The target is a DUF1851 domain-containing protein from Vibrio, and the sequence used here may represent a single domain of it.

Target sequence: MLLLTPDAGDICKGLATWNWLDFSEKTFLVANLFGDMFFESNEGIYFFDMLEGTLTVIATDKIELQSILNTKQGQEQLLMVSLVIGARDKELMLSENECYDFIIPPCLGGELSVGNLQVLPFRSKLEATGAIYSQINDLPIGTEITSVELART

Starting design, a 90-residue minibinder: MIKEADLKKITRVDKDGNEYTATVSLRYEDGELSLNLSFVNGPVPPEVLKKFLEAASPIKREFFKINEELYKENFEEVLEELKKFVKENQ

Here is the predicted structure of the unmutated complex.
């Protein structure tokens, strides 16, 4: 299984820290095991990529999305299947409402490797990652950091 | 009402011998608990932050575990469990 279906309340509350991205008029479809999300809209299928911190159109409709996800390249690019296999080989397993998370965020130079993976509740990962990106994304040259929120309930 | 208590002080030295210190604290505000990392000796560049995020990761995982098992809104109970965890994992 390579997909999650988080509760709408957890999605809504978790996305609060991602306030520079426009989730209006988009309907949640499904998430990958890292909590990245697919949304349906009038413009097509949006992919919320927490690794890049982006929300972009990747397919014209659900039929095209399904076709993409049936390919090996689509599974690797959108579902990170190699990392999932590696995580499972190391017995890093997901329980209900959990997803994979990068211990050192990739935006801070963390590796895309099994050694840099941990398990968090979906909502917790979504909130914490947005909090980190909001604090460090688009920082002016020479900006310094006084404090960071690591987690919230 | 706002409650806050320090859990652990982390010190790291970079390649040039510069010493950085941060405090991990538990905070309660407006019905929510949060875990925060604050640099004691002034602000730091992002590359320094990376070292502290790695060091704080075990406390972050324990924070989520405790809140699922006990009381997500009980500052005193979560604080005591986190203090115990920090002491046992020095």
């Amino acid at each position: 299984m390579l997909l999650l279906t988080p509760d709408a309340g957890d999605i809504c509350k978790g996305l609060a820290t991602w306030n520079w991205l426009d989730f209006s008029e988009k309907t949640f479809l499904v998430a990958n095991l890292f909590g990245d999300m697919f949304f349906e809209s009038n413009e097509g299928i949006y992919f919320f990529d927490m690794l890049e911190g982006t929300l972009t159109v990747i397919a014209t409709d659900k039929i095209e999305l399904q076709s993409i996800l049936n390919t090996k390249q689509g599974q690797e690019q959108l579902l990170m299947v190699s990392l999932v296999i590696g995580a499972r080989d190391k017995e890093l397993m997901l329980s209900e409402n959990e997803c994979y998370d990068f211990i050192i965020p990739p935006c801070l130079g963390g590796e895309l490797s099994v050694g840099n993976l941990q398990v968090l509740p979906f909502r917790s990962k979504l909130e914490a990652t947005g909090a980190i990106y909001s604090q460090i994304n688009d920082l002016p040259i020479g900006t310094e950091i006084t404090s960071v929120e690591l987690a919230r309930t | 009402m706002i409650k806050e208590a320090d859990l652990k002080k982390i010190t790291r030295v970079d390649k040039d011998g510069n010493e950085y210190t941060a405090t991990v604290s538990l905070r309660y505000e407006d019905g929510e608990l949060s875990l925060n990392l604050s640099f004691v000796n002034g602000p730091v560049p992002p590359e320094v932050l990376k070292k502290f995020l790695e060091a704080a990761s075990p406390i972050k995982r324990e924070f989520f575990k405790i809140n699922e098992e006990l009381y997500k809104e009980n500052f005193e109970e979560v604080l005591e469990e986190l203090k115990k965890f920090v002491k046992e994992n020095q």

The site centres on a strand near the target's C-terminus, together with neighbouring helices and loops. In the starting design, the binder's third strand pairs with target T146 to T153 through backbone hydrogen bonds, while its helix lies against target residues including I104, P105 and L120. All structures, and all gains, losses and neutral effects, are computational estimates rather than measurements. Each step is built on and compared with the baseline, the best design up to that point.

## Step 1: N36V

N36V likely makes the binder looser than the baseline. Binder N36, on the pairing strand, only grazes target V148, E149 and L150, and the variant cannot be placed reliably on the target. Such marginal contacts do not explain the decline.

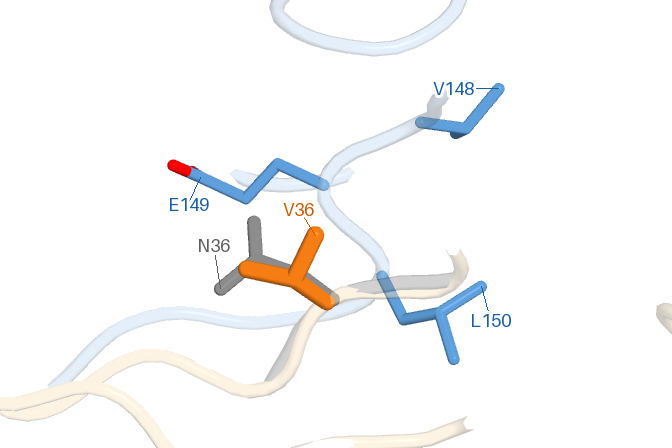
N36V overlaid on the earlier pose near target V148, E149 and L150, with the old side chain gray, the new one orange and target residues blue. The close-ups each come from a single predicted structure, whose polar contacts are dashed; only those that persist from model to model count as bonds in the text.

## Step 2: S38Y

In silico, the S38Y variant's affinity is on par with the baseline. Serine on the binder strand hardly reaches target T146 and S147, whereas tyrosine rests against S147. Binder F39 also gains packing, but hydrogen bonds from binder L33 and V44 are lost, so the changes may cancel. The swap is not kept.

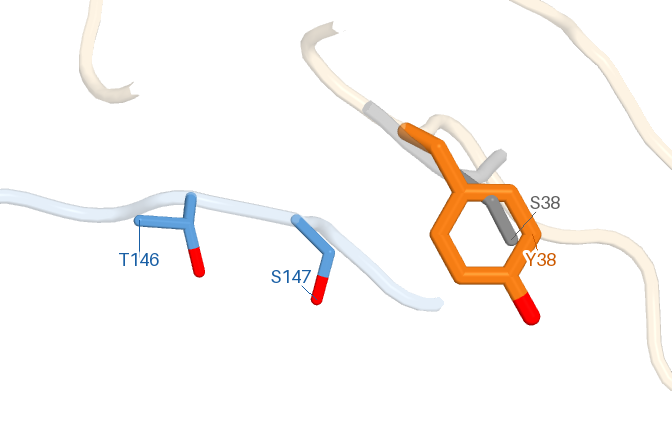
S38Y beside target T146 and S147.

## Step 3: L37K

In the model, L37K renders the binder less sticky toward the target. Binder L37 pairs with the backbone of target V148 and lies against L150; with lysine, no dependable pose emerges. A charge is probably costly in this nonpolar setting.

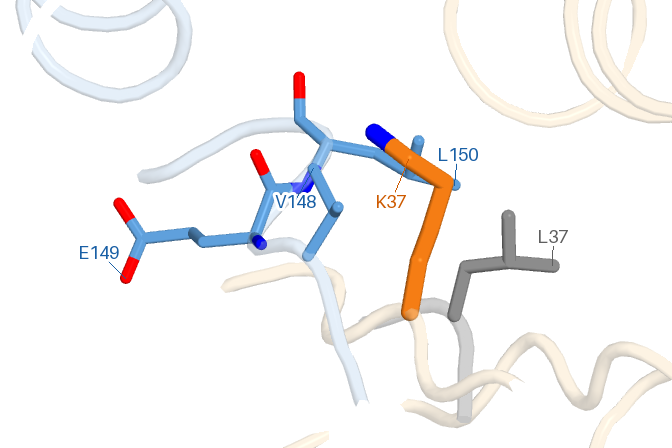
L37K overlaid on the earlier pose near target V148, E149 and L150.

## Step 4: P43F

P43F likely loosens binding. Proline in the binder loop following the strand sits against target E144, and the phenylalanine variant has no well-defined placement. The large ring may fit poorly here, though the contacts do not establish a cause.

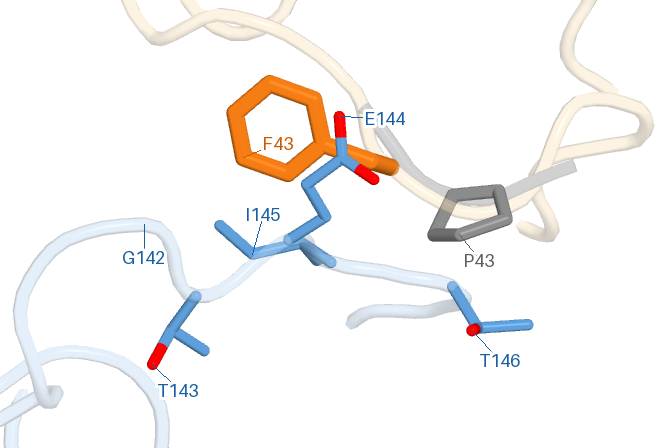
P43F overlaid on the earlier pose along target G142 to T146.

## Step 5: L33K+L53Q

The computed affinity of L33K+L53Q declines relative to the baseline. Binder L33 hydrogen-bonds to target T153 through its backbone, and L53, on the helix, contacts target P105. The variant's position is uncertain. Both swaps replace leucine with a polar residue, and their effects cannot be separated.

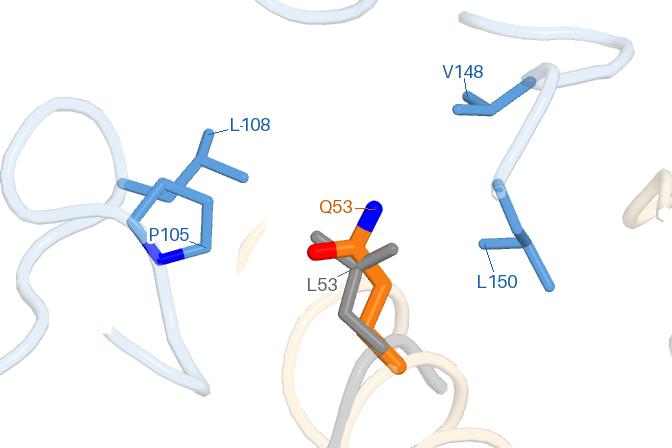
L53Q overlaid on the earlier pose near target P105, L108, V148 and L150.

## Step 6: K60L

K60L is predicted to render the binder far stickier. Lysine on the binder helix only skims target D101, L120, A128, L150 and A151, while leucine settles against A131, I132 and L150. The pose shifts: binder F39 gains packing with target I145 and T146, and binder P43, V44 and P46 lose contacts. The benefit plausibly comes from covering a hydrophobic patch without burying a charge. This variant becomes the baseline.

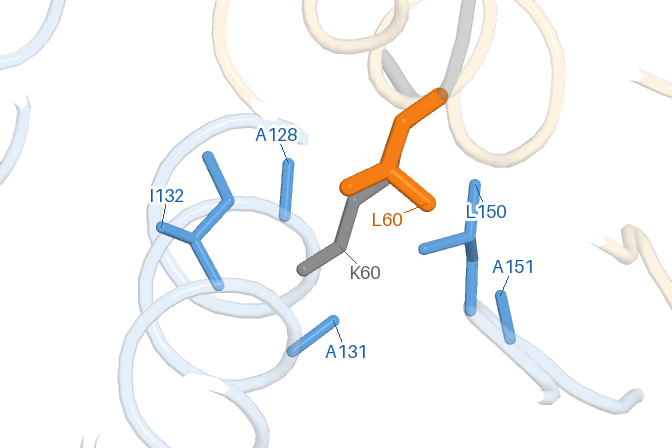
K60L near target A128, A131, I132, L150 and A151, with the old binder overlaid on the new pose.

## Step 7: F39Y+E54F

F39Y+E54F likely makes a looser binder. Tyrosine on the strand retains the backbone bond to target T146 but loses contact with S147. On the helix, phenylalanine adds target L108 to the I104 contact that glutamate made, while binder R61 loses its hydrogen bond to target I103. The added nonpolar contact apparently does not compensate, and neither swap is isolated.

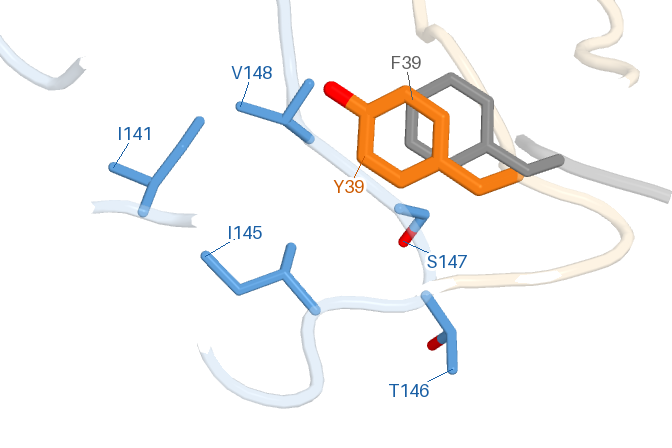
F39Y beside target I141 and I145 to V148.

## Step 8: N36V+R61K

In silico, the affinity of N36V+R61K improves greatly. Binder V36, like asparagine, only brushes the target strand. On the helix, K61 preserves arginine's salt bridge to target D101, backbone bond to F102 and contact with L120, but gives up I103 and P105. Binder K65 newly reaches target L120.

These contacts do not readily explain so large a gain. N36V was unfavourable alone in the starting design, but the background has changed, so this comparison cannot apportion credit. Both swaps enter the baseline.

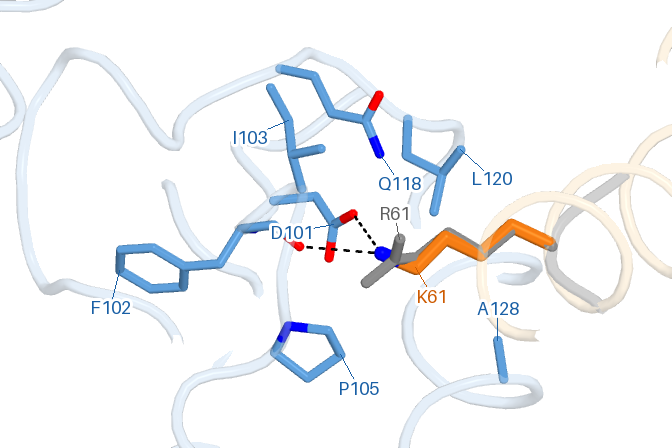
R61K among target D101, F102, I103, P105 and L120.

## Step 9: P43D

In the model, P43D leaves the binder no more or less sticky. Proline now lies against target T143 and E144, which aspartate only grazes. Close packing from this loop position therefore seems dispensable. The baseline retains proline.

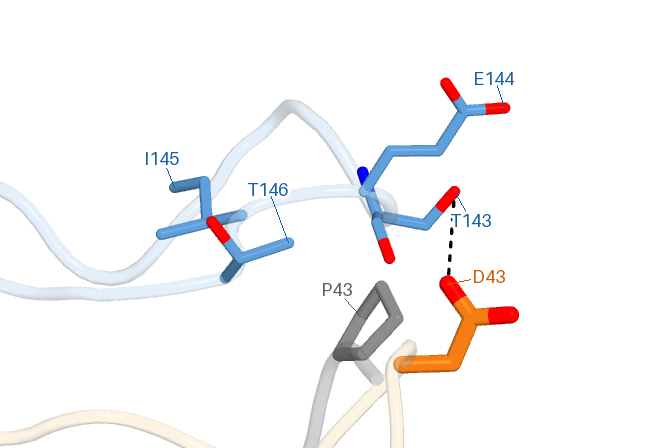
P43D beside target T143 to T146.

## Step 10: L33A+L53K

L33A+L53K likely makes the binder much looser. In the baseline, binder L33 bonds to target T153 and binder L53 rests against target L108 and Q135; the variant yields no trustworthy pose. A charge beside target L108 may be unfavourable, but shortening the side chain at binder position 33 could also be responsible.

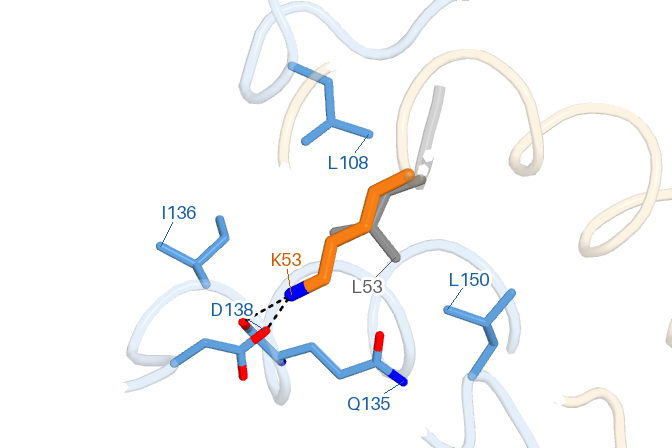
L53K near target L108, Q135, I136, D138 and L150.

## Step 11: L37H+P46V

The computed affinity of L37H+P46V falls sharply. Histidine keeps leucine's backbone bond to target V148 and its contact with L150. Valine on the binder helix extends proline's contact with target L139 to I141, T143 and I145, adding a backbone bond to T143. Elsewhere, contacts are both gained and lost, which leaves the size of the drop unexplained. A polar ring beside target L150 is a possible cause, consistent with L37K.

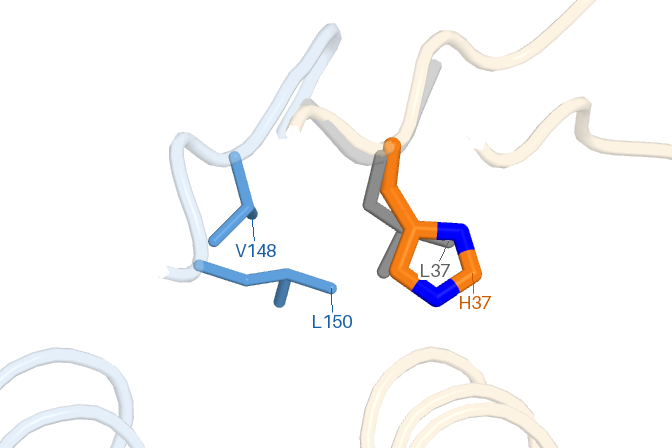
L37H beside target V148 and L150.

## Step 12: E32M+E68T

E32M+E68T is predicted to render the binder less sticky. Methionine at the start of the binder's pairing strand still touches target R152 but cannot form glutamate's salt bridge. Threonine on the helix removes a like charge near target D10 and retains contact with R123, yet loses the hydrogen bond to S124. The lost polar interactions may outweigh the relieved repulsion.

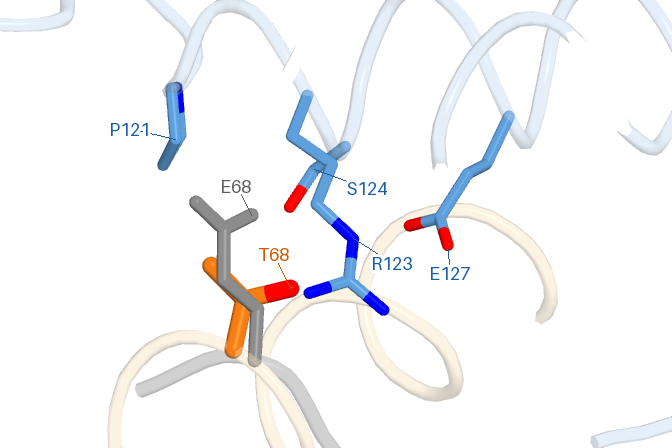
E68T near target P121, R123, S124 and E127.

## Step 13: F39W+A56E

F39W+A56E likely loosens binding considerably. Tryptophan keeps the backbone bond to target T146 but loses packing with T146 and V148. Alanine on the binder helix just reaches target L150, whereas glutamate finds no lasting partner. The pose shifts, and binder S34, F64 and K65 lose contacts. Either the larger ring or the new charge could be disruptive.

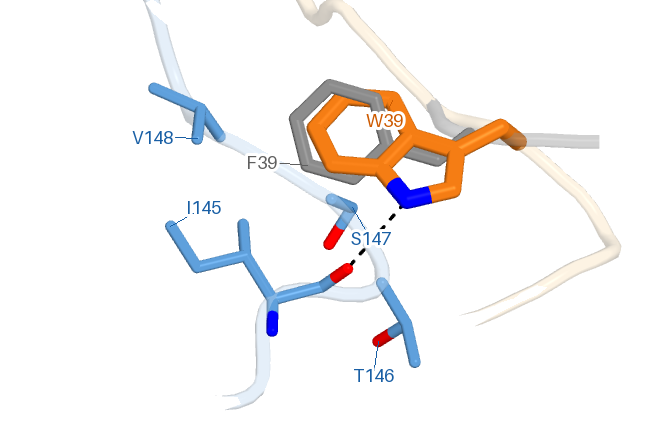
F39W beside target I145 to V148.

## Step 14: L33S+P43R

In silico, the affinity of L33S+P43R declines steeply. Serine preserves the backbone bonds to target T153. Arginine trades proline's packing with target T143 and E144 for glancing contact with G142 and T143, and binder K65 loses target L120. These modest changes do not account for the result. Every variant replacing binder L33 fares worse, hinting that leucine matters, although each carries a second swap.

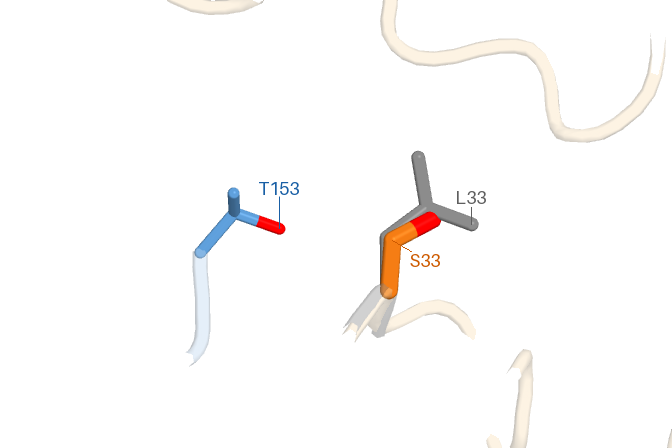
L33S beside target T153.

## Step 15: E69M

In the model, E69M renders the binder stickier. Glutamate on the helix hardly meets target P121, while methionine lies against it, a pairing that plausibly suits proline's nonpolar ring. Binder V44 and P46 regain interactions with target I145, although binder L33, S34 and F39 each lose some contact. The swap joins the baseline.

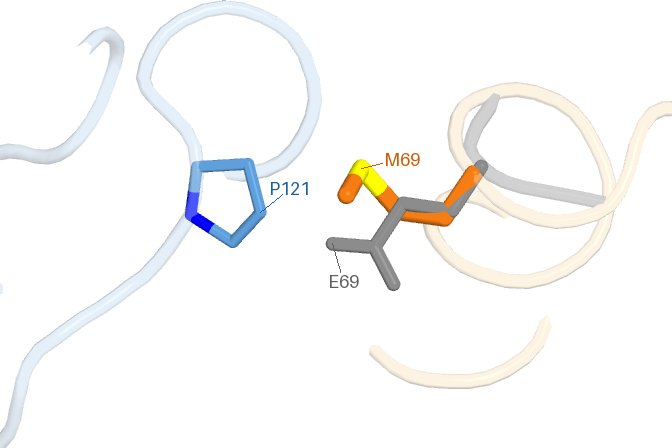
E69M beside target P121.

## Step 16: K61R

K61R likely makes the binder looser. Both side chains form a salt bridge with target D101, bond to the backbone of F102 and I103, and touch L120, so local contacts do not distinguish them. Farther away, binder F39 gains packing while binder V44, P46 and L49 lose their hold on target I145. This isolated reversal supports lysine in the present background, which is retained.

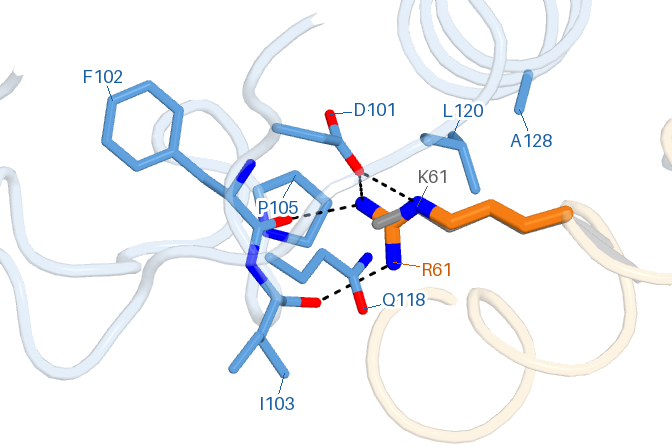
K61R among target D101, F102, I103 and L120.

## Final design and site preferences

The best design carries N36V+K60L+R61K+E69M. It is predicted to bind far more tightly than the starting design, with a confidently modelled interface.

Final sequence: MIKEADLKKITRVDKDGNEYTATVSLRYEDGELSLVLSFVNGPVPPEVLKKFLEAASPILKEFFKINEMLYKENFEEVLEELKKFVKENQ

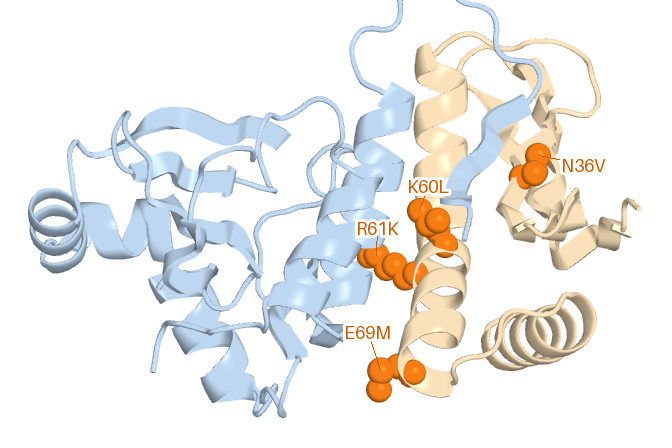
The final complex, with the target pale blue, the binder pale orange and side chains that differ from the start shown as orange spheres.

The predictions favor a binder that pairs its backbone with the target's terminal strand, here through L33, L35, L37 and F39, and covers the adjacent surface with its helix. The clearest preferences are hydrophobic: leucine at binder position 60 against target A131, I132 and L150, leucine at 37 beside target L150, and methionine at 69 against target P121. At binder position 61, lysine is favored over arginine opposite target D101. Binder F63 and F64 also contact target A151 but were never varied, and the benefit of V36 is unproven.

Evidence from paired swaps more tentatively favors keeping binder L33, F39 and L53, along with E32 for target R152 and E68 for target S124. The binder tolerates tyrosine at 38 and aspartate at 43 without predicted gain. The predictions argue against lysine at binder positions 37 and 60, glutamate at 69 and phenylalanine at 43, and against treating additional contacts alone as a sign of tighter binding.